# Side-chain swaps in a nanobody against LptC

The target was the LPS export ABC transporter protein LptC, from Flavobacteriaceae.

Target sequence: MKIKFFSLIGILLLVSSCKTYTVPVESFKKQMTESDSGQLKTVEINHPGFYSQSNSNRNLNYEANSIKSIEVFDKKGNKVKLENSPKLEMRITKKDGKKNILLFDTVIVQNDTLKGARSRLIQNLTREIALIDIEKIEIQDSGKVYEYQ

Starting nanobody, numbered sequentially along the chain: QVQLVESGGGSVQAGGSLRLSCAASGRTSSLYLMAWFRQAPGKERENVAVIFFSPFPPYYAESVKGRFTISRDNAKNTVYLQMNSLKPEDTAVYYCAAISRRNKRASDPSDYDYWGQGTQVTVSS

All structures here were computed, so every effect on binding is a prediction and not a measurement.

1. Swapping F to Y at position 52 in CDR2 and I to S at position 99 in CDR3 was predicted to diminish binding. In the starting nanobody, F52 lay against the target's L40 and E63, while I99 grazed its T42. The variant could not be placed reliably on the target, leaving the loss unexplained, and the starting nanobody remained the parent sequence.

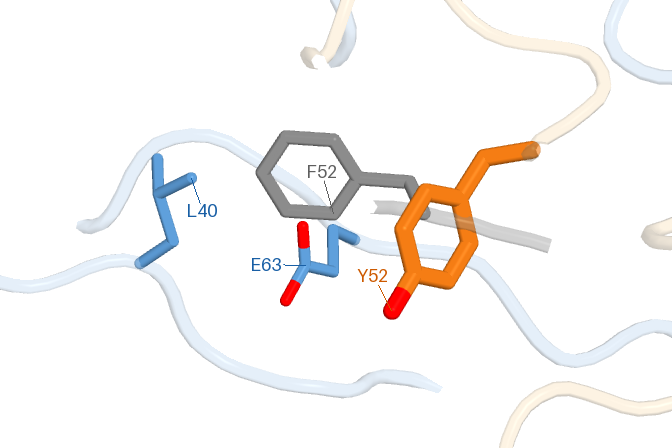
F to Y at position 52 beside target L40 and E63, with the old side chain gray, the new one orange and target residues blue. Throughout, dashed lines are the polar contacts of just the one model drawn; the text counts only contacts that most of the models share.

2. The pairing of F to L at position 52 with R to E at position 101 in CDR3 was predicted to be deleterious. R101 had used its backbone to hydrogen-bond to target T42. With no dependable pose for this design, the loss of an aromatic ring could not be separated from the charge reversal. Both swaps were dropped.

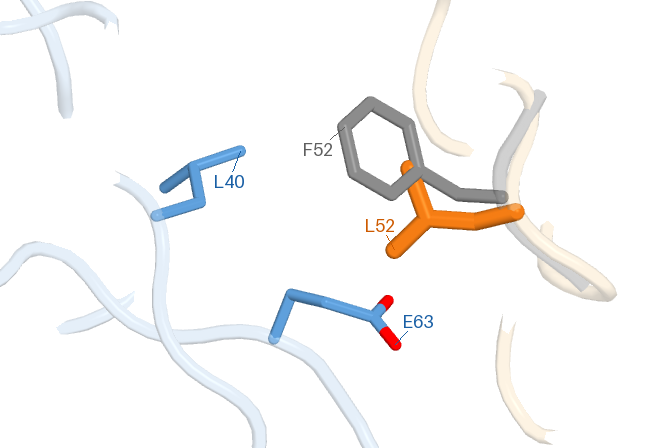
F to L at position 52, overlaid on the parent's pose beside target L40 and E63.

3. A lone swap of F to R at position 52 was predicted to boost binding. R52 gave up the packing against target L40 but stayed against E63 and formed a salt bridge with it. Pairing that carboxylate with a positive charge, which F, Y and L all lack, probably explained the gain. Binder Y32 and S54 also gained contacts with target Y62 and Q123, respectively, while binder P55 left Q123 and A106 lost its backbone bond to L40. This design became the parent sequence.

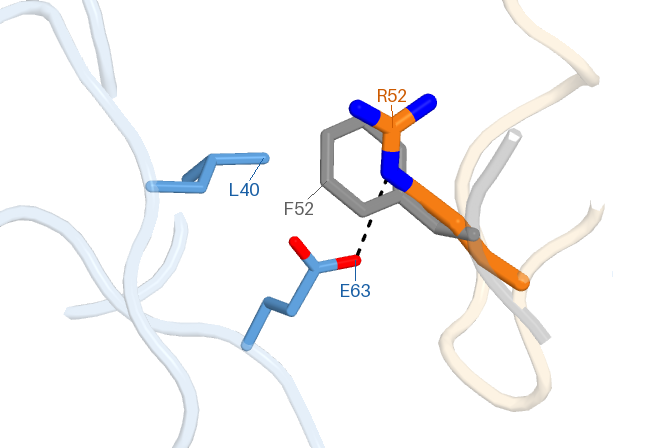
F to R at position 52, with target L40 and E63.

4. Changing F to S at position 56 in CDR2 and A to R at position 106 in CDR3 was predicted to be neutral. The nanobody adopted a different pose. F56 had rested on target L40 and T106, whereas the small S56 found no lasting partner. R106 formed a salt bridge with target E44 and a backbone hydrogen bond with Q149, where A106 had only brushed E63. Gain and loss may have cancelled, and neither swap was kept.

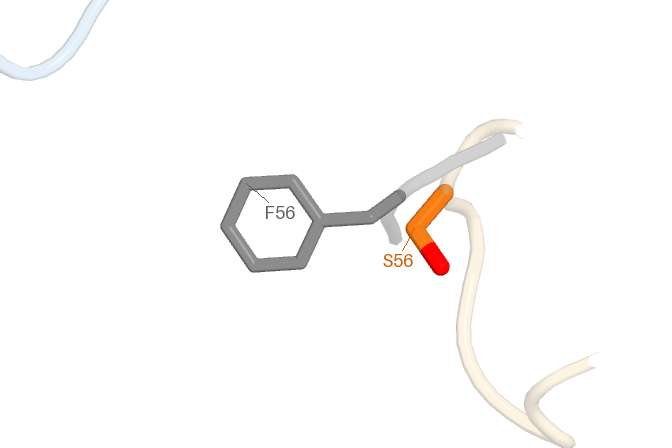
F to S at position 56, with the parent overlaid on the new pose and no target residue near enough to draw.

5. Replacing I with L at position 99 was predicted to diminish binding. L99 packed against target T42, which I99 had hardly reached, so the contacts did not explain the result. The β-branched isoleucine may have supported the shape of CDR3 better, and it was retained.

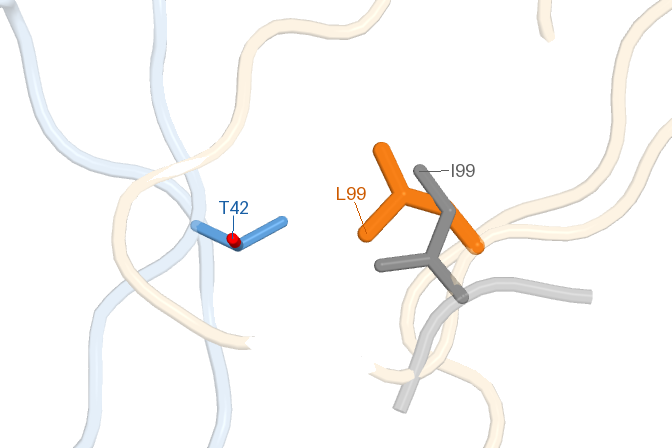
I to L at position 99, beside target T42.

6. Two CDR2 swaps, F to R at position 53 and F to Y at position 56, were together predicted to be beneficial. Y56 preserved the ring's packing on target L40 and T106, extended it to E63 and I108, and hydrogen-bonded to the backbones of E63 and T106. A hydroxyl-bearing ring plausibly suited this mix of nonpolar surface and accessible backbone. R53 only skimmed target N61 and Q123, much as F53 had skimmed Q123. Binder P55 gained target T126, while binder S54 lost its bonds to E63 and Q123. Neither swap could take sole credit, and both entered the parent sequence.

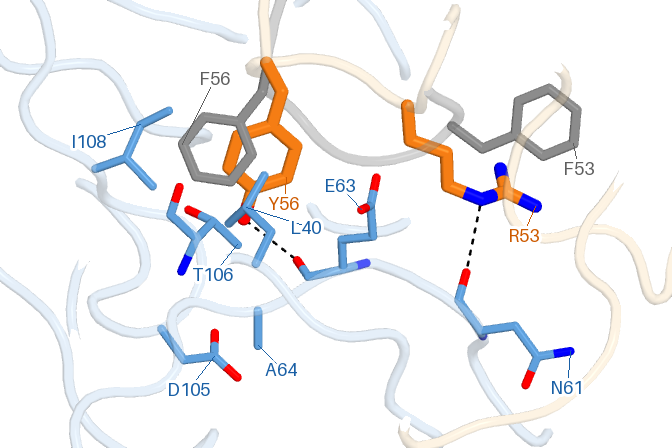
F to R at position 53 and F to Y at position 56, with the parent overlaid on the new pose near target L40, N61, E63, T106 and I108.

7. In CDR3, R to L at position 101 with N to T at position 103 was predicted to diminish binding sharply. Both original residues had held target T42 through backbone hydrogen bonds. In the variant's different pose those bonds were gone: L101 made only glancing contacts around target N61, R120 and Q123, and the T103 backbone bonded to N61. The side chains may have mattered by shaping the loop. The parent sequence stood.

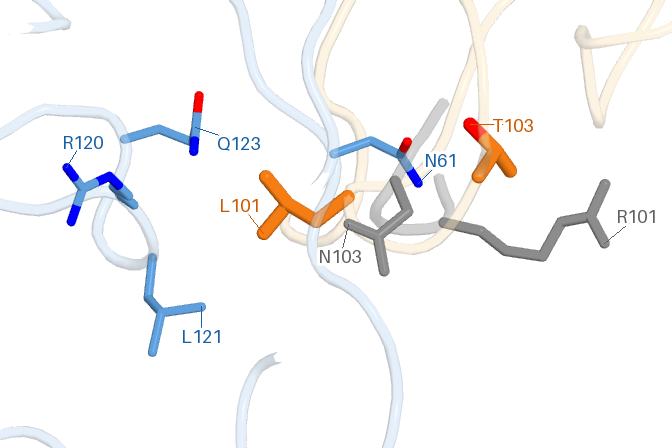
R to L at position 101 and N to T at position 103, with the parent overlaid on the new pose near target N61, R120, L121 and Q123.

8. A design with Y to D at position 32 in CDR1 and Y to F at position 56 was predicted to be strongly deleterious. Y32 had covered target T42, V43, N61 and Y62, with hydrogen bonds to N61 and the V43 backbone. No reliable pose emerged, but a short, charged aspartate would probably replace that packing poorly, and F56 lacked the hydroxyl for bonding to the target backbone. The design was set aside.

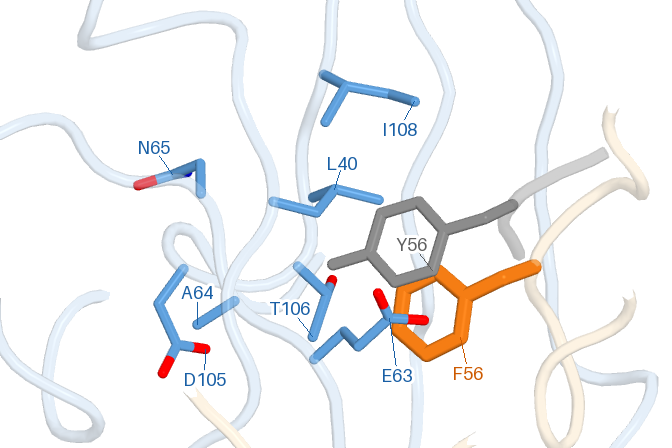
Y to F at position 56, overlaid on the parent's pose near target L40, E63, T106 and I108.

9. Swapping R to Y at position 53 and K to N at position 104 in CDR3 was predicted to diminish binding greatly. In the parent, R53 made only faint contacts, and K104 bonded to target T42 through its backbone. Those contacts offered no clear explanation, and the variant's placement was too uncertain to supply one. Neither swap went forward.

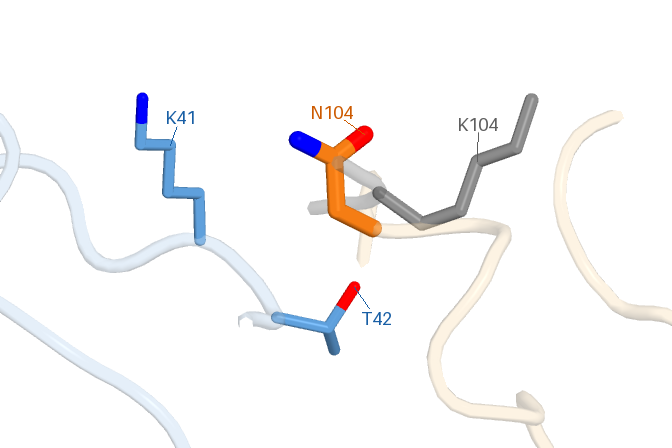
K to N at position 104, overlaid on the parent's pose beside target K41 and T42.

10. Combining Y to L at position 32 with Y to F at position 56 was predicted to be deleterious. L32 still met target T42 and N61, but not V43 or Y62. F56 kept target T106 and traded L40, E63 and I108 for G116, A117 and T126. The hydrogen bonds of both tyrosines disappeared, and a new one from binder S107 to target Q39 apparently did not compensate. The parent sequence was unchanged.

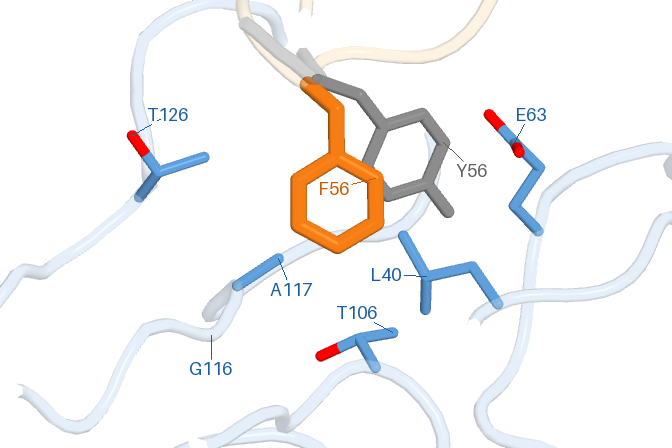
Y to F at position 56, with the parent overlaid on the new pose among target L40, E63, T106, G116, A117 and T126.

11. Adjacent CDR1 swaps, Y to D at position 32 and L to G at position 33, were predicted to diminish binding severely. L33 had only lightly touched target E63, in contrast to the broad contact of Y32. The variant had no trustworthy pose, so lost packing and a more flexible loop were only possible causes. Both swaps were discarded.

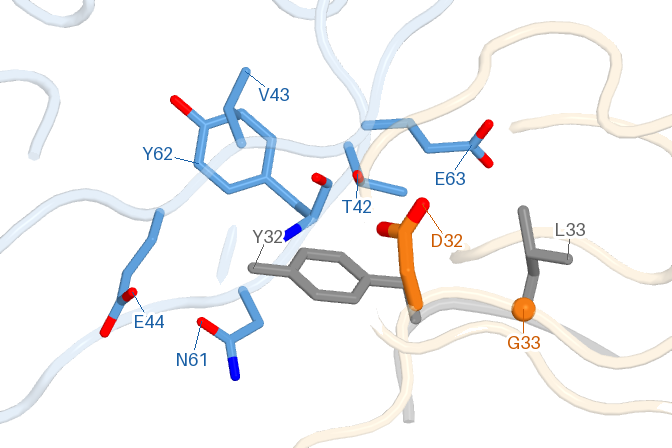
Y to D at position 32 and L to G at position 33, overlaid on the parent's pose near target T42, V43, N61, Y62 and E63.

12. Changing Y to V at position 32 and R to T at position 101 was predicted to boost binding. V32 lost the tyrosine's hydrogen bonds but still packed against target T42, N61 and Y62, and T101 preserved the backbone bond to T42. In CDR2, R53 settled against target Q123, S54 bonded to target T126, and P55 exchanged target A117 for K115, although Y56 stopped packing on E63. The gain may have come from this reseating, with neither swap's share known. The design became the parent sequence.

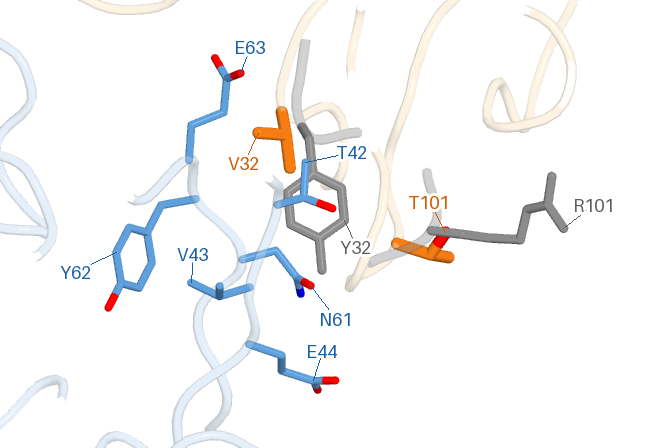
Y to V at position 32 and R to T at position 101, with target T42, V43, E44, N61, Y62 and E63.

13. The pairing of P to T at position 55 in CDR2 with K to Q at position 104 was predicted to be highly deleterious. P55 had rested on target K115, G116 and T126, whereas T55 met T106 in a shifted pose. Q104 kept the backbone bonds to target T42 but lost the lysine's packing there. Binder R52, R53 and S54 also lost contacts with target L40, Q123 and T126, respectively, suggesting that the rigid proline had helped organize CDR2. Neither swap was adopted.

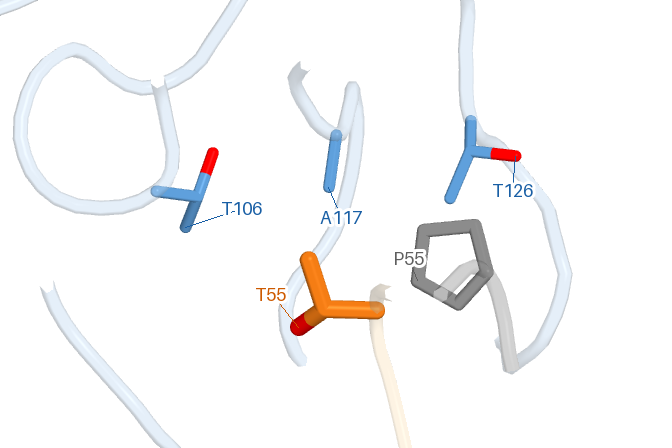
P to T at position 55, with the parent overlaid on the new pose near target T106, A117 and T126.

14. Swapping R to Y at position 102 and N to S at position 103, both in CDR3, was predicted to diminish binding greatly. Y102 lay against target V43, E44 and Q149 as the arginine had, but could not form its salt bridge with E44. S103 retained the backbone bonds to target T42. The missing charge pair was the likelier cause, though an effect of S103 could not be excluded. The parent sequence was kept.

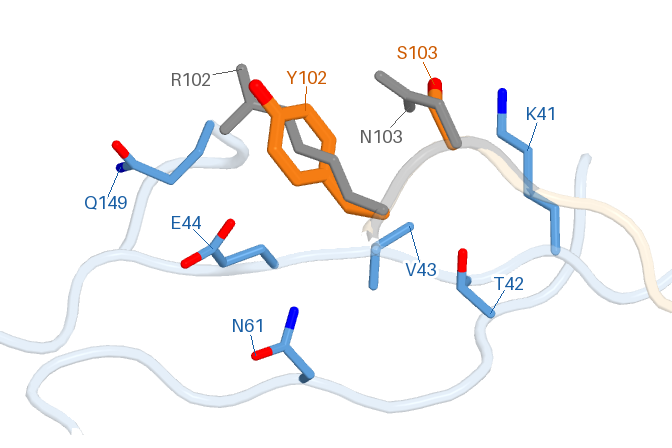
R to Y at position 102 and N to S at position 103, near target T42, V43, E44 and Q149.

15. Reverting R to F at position 53 was predicted to be deleterious. F53 still packed against target Q123 but lost the hydrogen bond to the N61 backbone. Binder S54 also lost its bond to target T126, while Y56 regained packing on target E63. This single swap favored arginine in this setting, probably because it could both pack and donate a hydrogen bond, and R53 stayed.

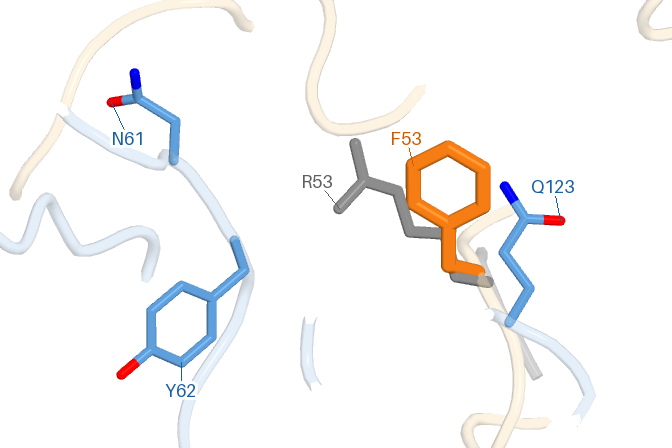
R to F at position 53, with target N61, Y62 and Q123.

Design 12 was the best overall and was predicted to bind far better than the starting nanobody. It carried Y to V at position 32, F to R at positions 52 and 53, F to Y at position 56 and R to T at position 101.

Final sequence: QVQLVESGGGSVQAGGSLRLSCAASGRTSSLVLMAWFRQAPGKERENVAVIRRSPYPPYYAESVKGRFTISRDNAKNTVYLQMNSLKPEDTAVYYCAAISTRNKRASDPSDYDYWGQGTQVTVSS

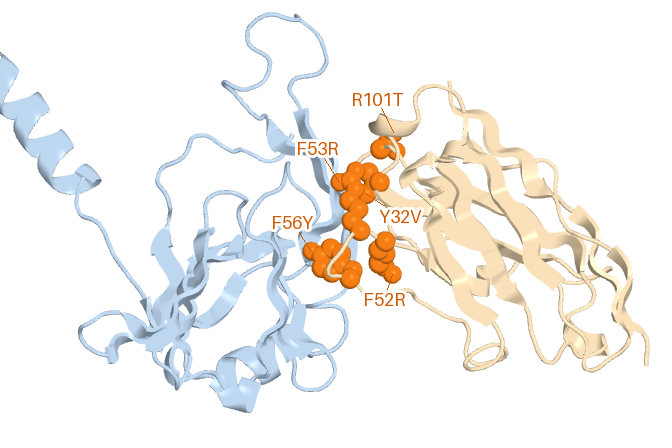
The final complex, with the target pale blue, the nanobody pale orange and side chains that differ from the start as orange spheres.

The predictions favored a binder that met the target's acidic residues with arginines, R52 against E63 and R102 against E44. In CDR2 they also favored a long hydrogen-bond donor at position 53, proline at 55 against target K115, G116 and T126, and tyrosine at 56 to pack on target L40 and I108 while bonding to nearby backbone. In CDR3, the backbones of positions 101, 103 and 104 held target T42, with T, N and K the best combination tried. At position 32, a compact nonpolar valine sufficed against target T42, N61 and Y62.

The predictions directly disfavored leucine at binder position 99 and phenylalanine at 52 or 53. On the less certain evidence of paired swaps, they also argued against aspartate at 32, removing the hydroxyl at 56 while keeping the ring, losing the charge at 102, and replacing P55, N103 or K104.